# Minibinder interactions with an Oscillospiraceae GNAT family acetyltransferase

Target, a GNAT family acetyltransferase from Oscillospiraceae (possibly one domain of it): MFDMQKLVYFTEGNRFAGSHSEGGGLIRYRVEPDRENEKLLAWCWHEDLCFERAKEKSEESFPLTQEGLDALVLWLQERFEEHT

Starting minibinder: SKKERLKKLFRKAVKIMKKAKKYEKDRKKFKKLAKKAIKVLNKILKEIKDDEFSYFKSDLRIIVESLNYMSRHGANAISATLSLLKSLGREFQ

Computed backbone of the complex, before any changes:
């Protein structure tokens, strides 16, 4: 299970970024709230590079809701499993 | 040199965050260590203003945001945050 902040963290306008590695696989991710559009914006990538220098990022948006955050976590898990 | 000073600051921040993770269930000790790590990270951010090292800036700012929140609410994301900081330190080297 990936470390993730709770919904209230994002509804308060905070951004989150993390990294997970397991069994030789790597995923790095960033999550930003877009409160004006009530969305969670997510990026992930498998390069061992910071956000600005990573060149092959996957990008997705989810509702700014608990259900959206849960779906976001599942999306990260799927991206990691596909890459390992 | 600036690069060598930044390397030392990254290592210091990682060391403090490793200790903070060890105390993730001790709110008082975690808070103290998180605040100490934030001081070092802010020093890094001040040093890298608009120079050739600025590509880490947004990642470091987000780490500071996360640590500030965790210092008040608990260390629920400390492992992912530490892993990210280690990765940034490797890339900087």
């Amino acid at each position: 299970m990936f470390d993730m902040q709770k919904l209230v963290y994002f509804t308060e306008g905070n951004r989150f970024a993390g990294s997970h590695s397991e069994g030789g696989g790597l995923i790095r991710y960033r999550v930003e709230p877009d409160r004006e559009n009530e969305k969670l914006l997510a990026w992930c990538w498998h390069e061992d590079l910071c956000f600005e220098r990573a060149k092959e990022k996957s990008e997705e948006s989810f509702p700014l809701t608990q259900e959206g955050l849960d779906a976001l976590v599942l999306w990260l898990q799927e991206r990691f499993e596909e890459h390992t | 040199s600036k690069k060598e000073r930044l390397k030392k600051l990254f290592r210091k921040a990682v060391k403090i965050m490793k200790k903070a993770k060890k105390y993730e269930k001790d709110r008082k000790k975690f808070k103290k260590l998180a605040k100490k790590a934030i001081k070092v990270l802010n020093k890094i951010l001040k040093e890298i203003k608009d120079d050739e090292f600025s590509y880490f800036k947004s990642d470091l700012r987000i780490i500071v945001e996360s640590l500030n929140y965790m210092s008040r609410h608990g260390a629920n994301a400390i492992s992912a945050t530490l892993s990210l900081l280690k990765s940034l330190g490797r890339e900087f080297q």

The site spans the target's N-terminal region, strands carrying Phe16 to His20 and Arg28 to Arg30, and a loop and helix running from Asp48 to Arg53. The binder covers it with helix 3, helix 4 and the loop between them. All structures and binding effects described here are computed rather than measured.

Each candidate carries one or more changes to the binder and is compared with its parent, the best design up to that point.

## Contacts around target Cys50 and Asp3

All told, the D59N candidate is predicted to bind far more weakly than the starting design. Binder Asp59, in helix 3, forms a salt bridge with target Arg30 and a hydrogen bond to the backbone of target Phe51. Asparagine makes neither and bonds to target Glu52 instead, as does binder Ser58, which leaves Arg30. Helix 4 also loses contacts with target Gly18 and Ser19. Because the two side chains are similar in size, the missing charge is the likely cause.

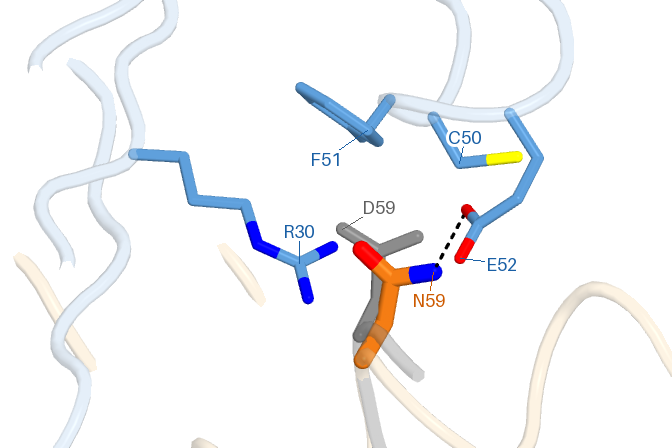
D59N with target Arg30, Cys50, Phe51 and Glu52, showing the old side chain in gray, the new one in orange and target residues in blue. Each close-up shows one of several predicted models, with close polar atoms joined by dashes; a bond that most other predictions lack is treated as absent in the text.

For F56V, predicted binding is essentially unchanged from the parent. Binder Phe56, in helix 3, only grazes target Cys50, and the smaller valine does the same. The ring appears to contribute little, and the parent is retained.

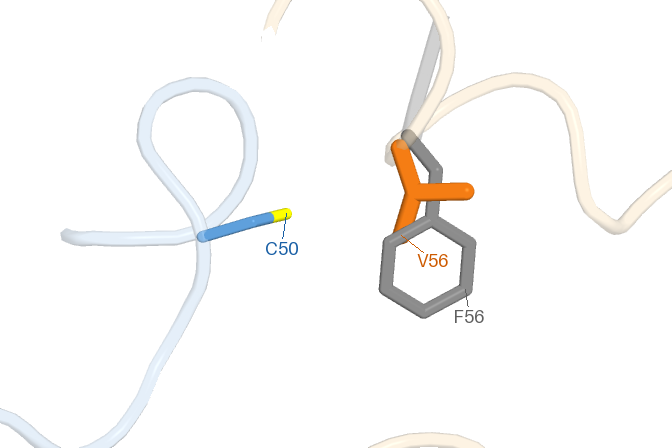
F56V beside target Cys50.

Taken alone, S79Y may well bind as tightly as the parent, according to the prediction. Binder residue 79, in helix 4, hydrogen-bonds to target Asp3 through its own backbone, which serine and tyrosine can do equally. The ring adds no contact and is not adopted.

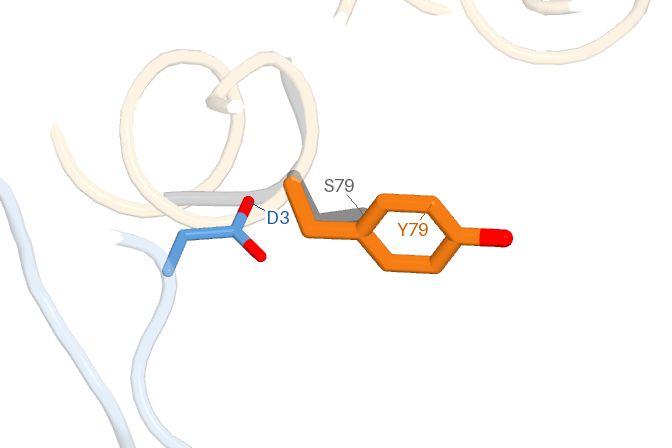
S79Y beside target Asp3.

In the modelled complex, F56W binds about as favorably as the parent. Tryptophan extends from marginal contact to packing against target Cys50 and Arg53. However, binder Tyr55 loses its packing on Cys50 and its hydrogen bond to Arg53, and binder Asn76 loses its bond to the backbone of target Met4. Gains and losses may cancel, and Phe56 stays.

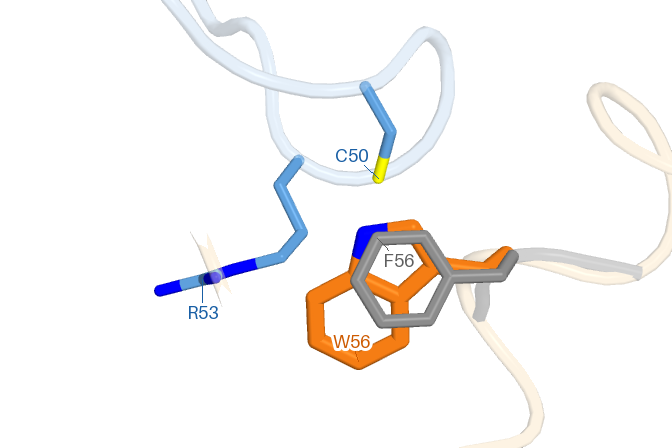
F56W with target Cys50 and Arg53.

Overall, Y55F+D59S+M70L is predicted to bind far more weakly, and no reliable binding arrangement emerges. In the parent's helix 3, Tyr55 packs against target Cys50, Glu52 and Arg53 and hydrogen-bonds to Arg53, while Met70 lightly brushes target Gln5. The candidate removes the tyrosine hydroxyl along with the charge at 59. The D59N result makes that charge a plausible cause, but the effects cannot be separated.

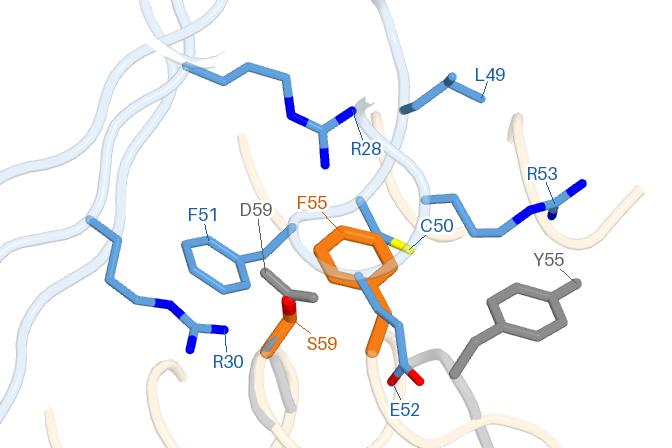
Y55F and D59S laid onto the earlier design's pose, near target Arg30 and Cys50 to Arg53.

## The connecting loop and helix 4

With N76Q, predicted binding improves on the parent. Binder Asn76, in the loop, hydrogen-bonds to the backbone of target Met4 and to target Gln5. Glutamine keeps the Met4 bond, bonds to Gln5 through its own backbone and packs against Gln5.

Elsewhere, binder Glu65 gains packing on target Arg15 and binder Ala80 on target Phe16, while binder Ser66 leaves Gln5 and Phe16 to bond with target Tyr9. The extra methylene may let the amide keep its partner while the surrounding interface settles more closely. This candidate becomes the parent.

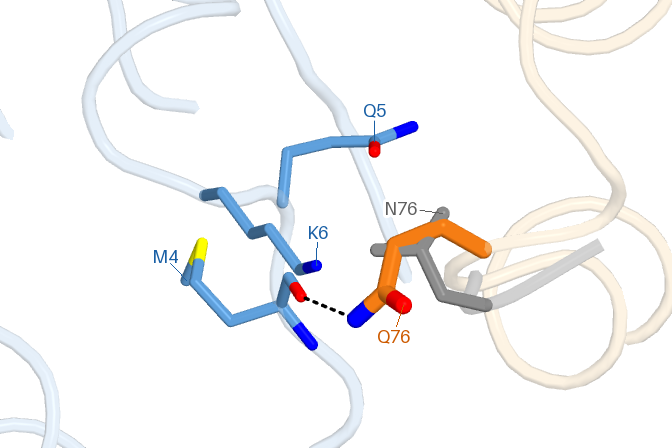
N76Q with target Met4, Gln5 and Lys6.

On its own, S83G is expected to bind about as tightly as the parent. Binder Ser83, in helix 4, packs against target Ser19 and hydrogen-bonds to its backbone, whereas glycine is left with minimal contact. Binder Ser87 gains packing on target Arg28, which may compensate. The change is not carried forward.

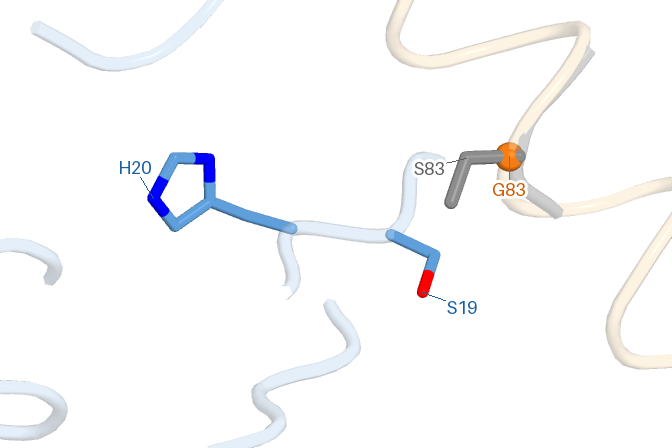
S83G with target Ser19 and His20.

## The helix 3 face opposite target Arg30

In the modelled complex, D59Y binds far less favorably than the parent and has no dependable placement. A bulky, neutral ring replaces the carboxylate that engages target Arg30 and the Phe51 backbone. Tyrosine cannot form a salt bridge and may also crowd the site.

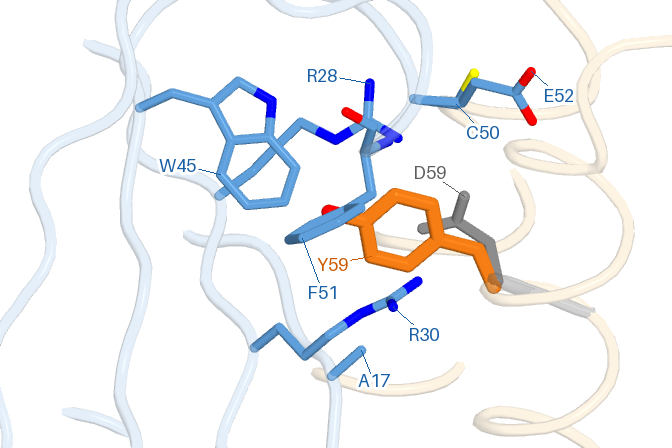
D59Y laid onto the earlier design's pose, near target Arg28, Arg30, Trp45 and Phe51.

D59N, now made in the Gln76 parent, is again predicted to bind far more weakly. This time the complex cannot be modelled with confidence. The improved loop evidently does not offset neutralizing the partner of target Arg30, even with a side chain of nearly the same shape.

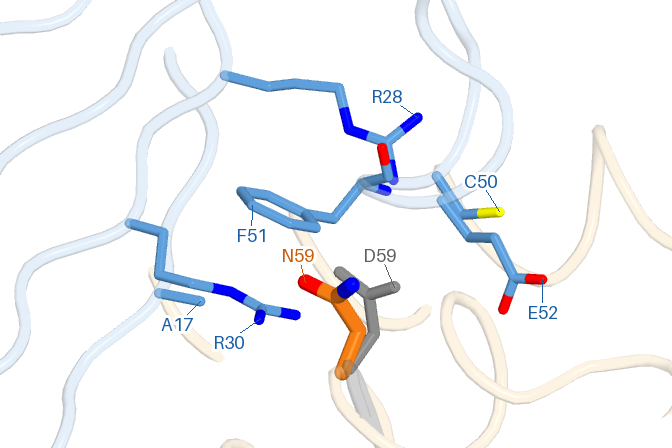
D59N laid onto the earlier design's pose, near target Arg28, Arg30, Phe51 and Glu52.

For D59I+E65A+E91P, predicted binding deteriorates sharply, with no credible docked arrangement. Besides Asp59, the binder loses two other acids. Glu65, in helix 3, pairs with target Arg15 and bonds to its backbone. Glu91, in helix 4, pairs with target Arg53, packs against target Leu49 and Cys50, and bonds to the Cys50 backbone. Proline may also distort the helix. Since other replacements of Asp59 cause comparable losses alone, this result says little about positions 65 and 91.

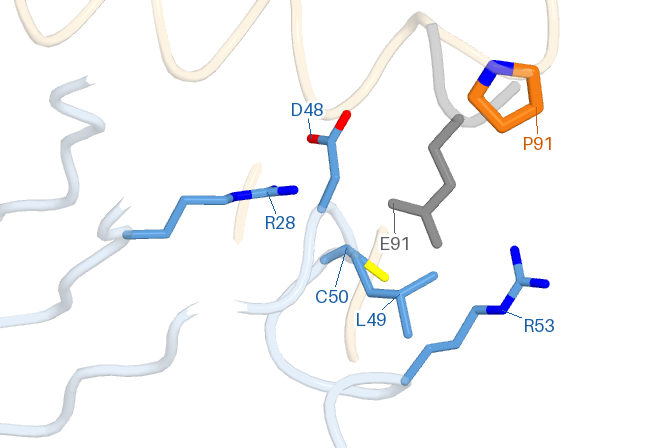
E91P laid onto the earlier design's pose, near target Arg28, Asp48, Leu49, Cys50 and Arg53.

## The target's strands and flanking loops

Taken alone, L84Q is predicted to bind less tightly than the parent. Binder Leu84, in helix 4, lies against target Ala17 and Gly18. Glutamine packs on the same residues, and binder Ser83 trades packing on target Ser19 for a hydrogen bond. The contacts alone do not explain the loss. A plausible reading is that this small-residue surface suits leucine and offers a polar amide no partner. Leu84 is retained.

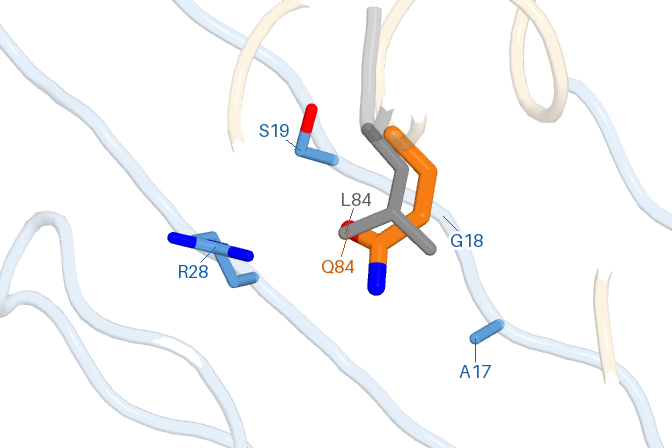
L84Q with target Ala17, Gly18, Ser19 and Arg28.

In the modelled complex, S66E+A77G+E91A binds far less favorably, and its position on the target is unresolved. In the parent, Ser66 in helix 3 hydrogen-bonds to target Tyr9, and loop residue Ala77 packs against target Asp3, Gln5 and Phe16. The candidate puts a longer, charged group at 66, removes the methyl at 77 and eliminates the acid that pairs with target Arg53. No single change can be held responsible.

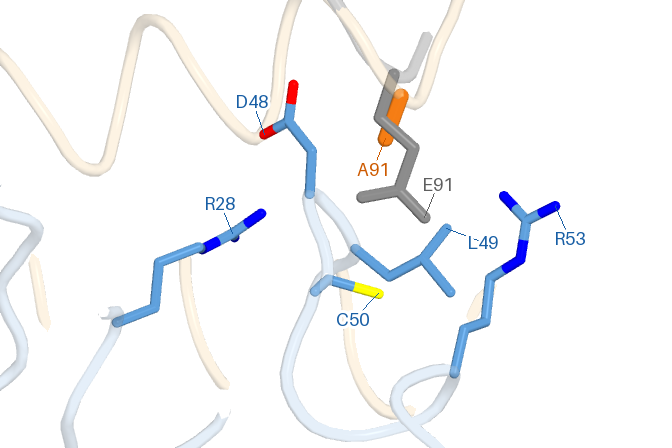
E91A laid onto the earlier design's pose, near target Arg28, Asp48, Leu49, Cys50 and Arg53.

All told, M17L+A77G+S87D is predicted to bind more strongly than the parent. Binder residue 17, in helix 1, makes no stable target contact as either methionine or leucine. Gly77 gives up the alanine's packing but hydrogen-bonds through its backbone to target Asp3. Binder Ile78 gains a similar bond and Ser79 packs on Asp3, while Ala80 loses its bond there. Binder Ser66 regains packing on target Phe16, and Gln76 and Ser83 lose theirs on target Gln5 and Ser19, respectively.

In helix 4, Ser87 only skims the target, whereas Asp87 hydrogen-bonds to target Ser19 and both packs and forms a salt bridge with target Arg28. It also sits close to the like-charged target Asp48. The new charge pair and the rearranged loop are both plausible sources of the gain, but neither is isolated. All three changes pass into the new parent.

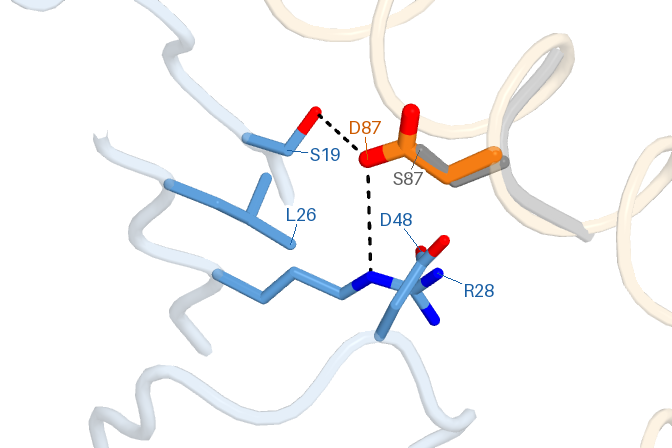
S87D with target Ser19, Leu26, Arg28 and Asp48.

With I62L+L84F+E91F, predicted binding deteriorates. Leucine at binder position 62, in helix 3, keeps isoleucine's packing on target Arg15, Ala17 and Arg30 but loses target Phe16. Binder Phe84 extends beyond Ala17 and Gly18 to pack on target Ser19, Arg28 and Trp45. Binder Phe91 packs along target Asp48 to Cys50 but forfeits the Cys50 backbone bond and the salt bridges, which in this parent reach both Arg28 and Arg53. The added aromatic contact apparently does not repay the combined losses, so the parent stands.

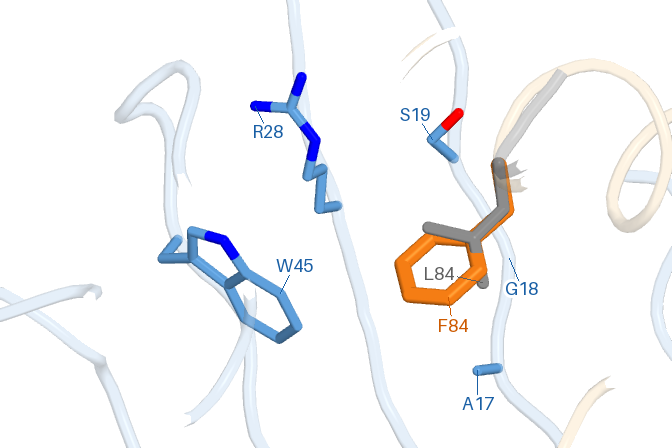
L84F with target Ala17, Gly18, Ser19, Arg28 and Trp45.

Taken together, E65Q+Q76N+E91M is expected to bind less tightly than the parent. Binder Gln65 keeps the bond to the target Arg15 backbone and adds one to target Asn14, but loses the salt bridge. Binder Asn76 gains a hydrogen bond to target Gln5 and loses packing on target Lys6. Binder Met91 packs on target Leu49 and Cys50 without glutamate's polar interactions.

Binder Asp59 also loses its bond to the target Phe51 backbone, and binder Ser83 exchanges hydrogen bonds with target Ser19 for packing. Neutralizing two acids and reversing the earlier loop change could each contribute, and none of the changes is kept.

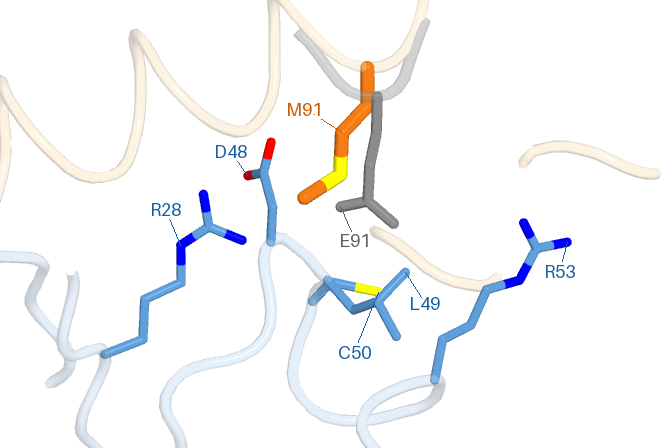
E91M with target Arg28, Asp48, Leu49, Cys50 and Arg53.

## The charged surface around target Arg28 and Arg30

In the modelled complex, D59E binds about as favorably as the parent. The longer acid forms its salt bridge with target Arg28 instead of Arg30, keeps the Phe51 backbone bond and packs against target Cys50 and Phe51. It also approaches the like-charged target Glu52, to which binder Ser58 now bonds, while binder Tyr55 and Leu88 lose packing on Cys50. Set against the neutral replacements, this suggests that a negative charge at 59 matters more than which arginine it meets. With no net gain, Asp59 stays.

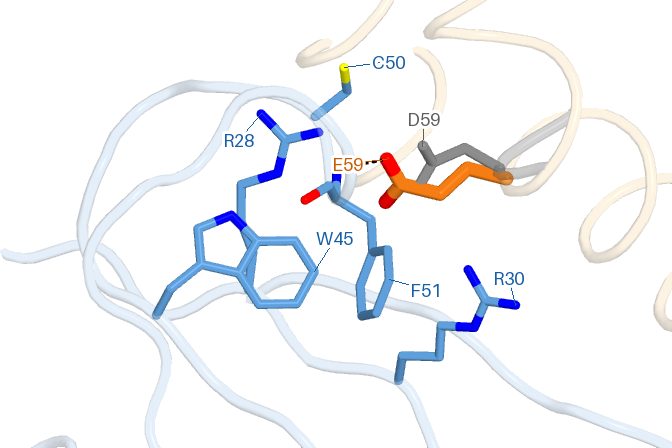
D59E with target Arg28, Arg30, Trp45, Cys50 and Phe51.

R90F is predicted to bind essentially no differently from the parent. Binder Arg90, in helix 4, forms a salt bridge with target Asp48 but lies close to the positively charged target Arg28. Phenylalanine makes no lasting target contact, and binder Gln76 regains packing on target Gln5. Removing an attraction and a repulsion together may balance out. The parent is retained.

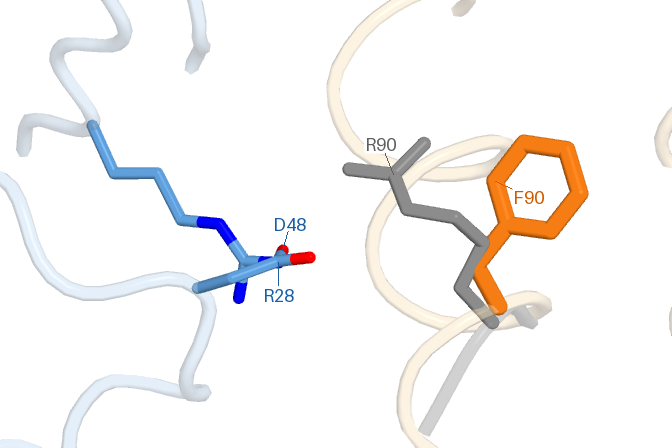
R90F with target Arg28 and Asp48.

For D59F+R61D+S66I, predicted binding falls far below the parent's, and no trustworthy complex is obtained. In helix 3, phenylalanine replaces the acid facing target Arg30, and aspartate replaces an arginine that scarcely reaches target Arg15. Isoleucine removes the serine hydroxyl that bonds to target Tyr9. The result fits the other losses of charge at 59, although the accompanying changes may contribute.

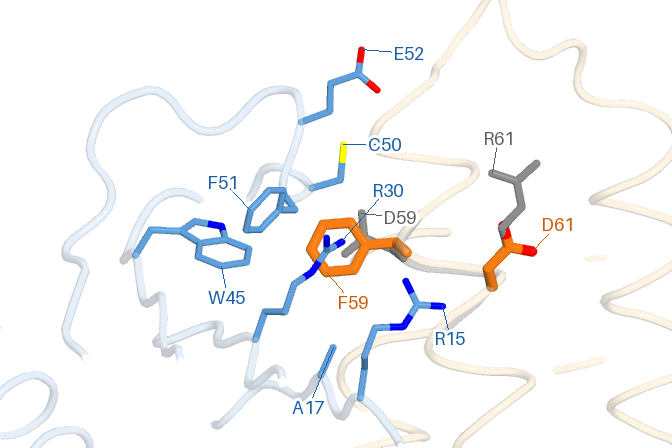
D59F and R61D laid onto the earlier design's pose, near target Arg15, Arg30, Trp45 and Phe51.

## The resulting interface

The best design is M17L+N76Q+A77G+S87D. It is predicted to bind better than the starting design, and its interface is modelled with confidence.

Final sequence: SKKERLKKLFRKAVKILKKAKKYEKDRKKFKKLAKKAIKVLNKILKEIKDDEFSYFKSDLRIIVESLNYMSRHGAQGISATLSLLKDLGREFQ

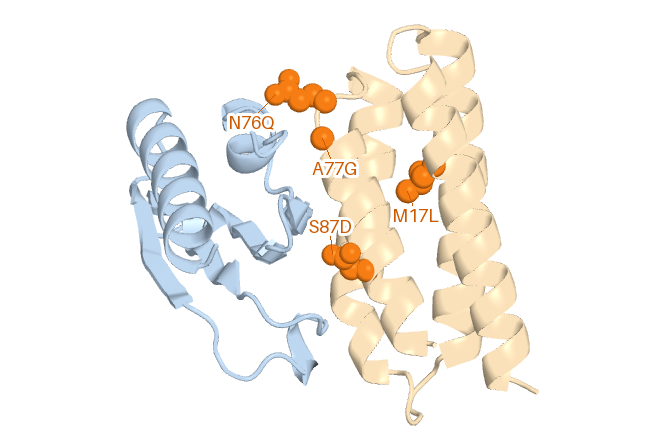
The whole final complex, with the target in pale blue, the binder in pale orange and side chains that differ from the start as orange spheres.

The predictions favor a binder that presents acids to the target's arginines. The clearest requirement is aspartate or glutamate at binder position 59, facing target Arg30 or Arg28. Binder Glu65, Asp87 and Glu91 extend this pattern to target Arg15, Arg28 and Arg53, although their support comes only from combined changes.

Among these charges, the favored design places nonpolar binder residues on the target's strands, with Leu84 over Ala17 and Gly18, and Ile62 against Phe16 and Ala17. Leucine is preferred to glutamine at 84, while the evidence for isoleucine at 62 is indirect. In the binder's loop, glutamine is favored over asparagine at 76, and glycine at 77 accompanies backbone bonds to target Asp3. Binder positions 56, 79, 83 and 90 tolerate the replacements tested without predicted gain.

Above all, the predictions argue against a neutral residue at 59. They also disfavor a polar amide at 84 and, less certainly, giving up the acid at 91 for nonpolar packing.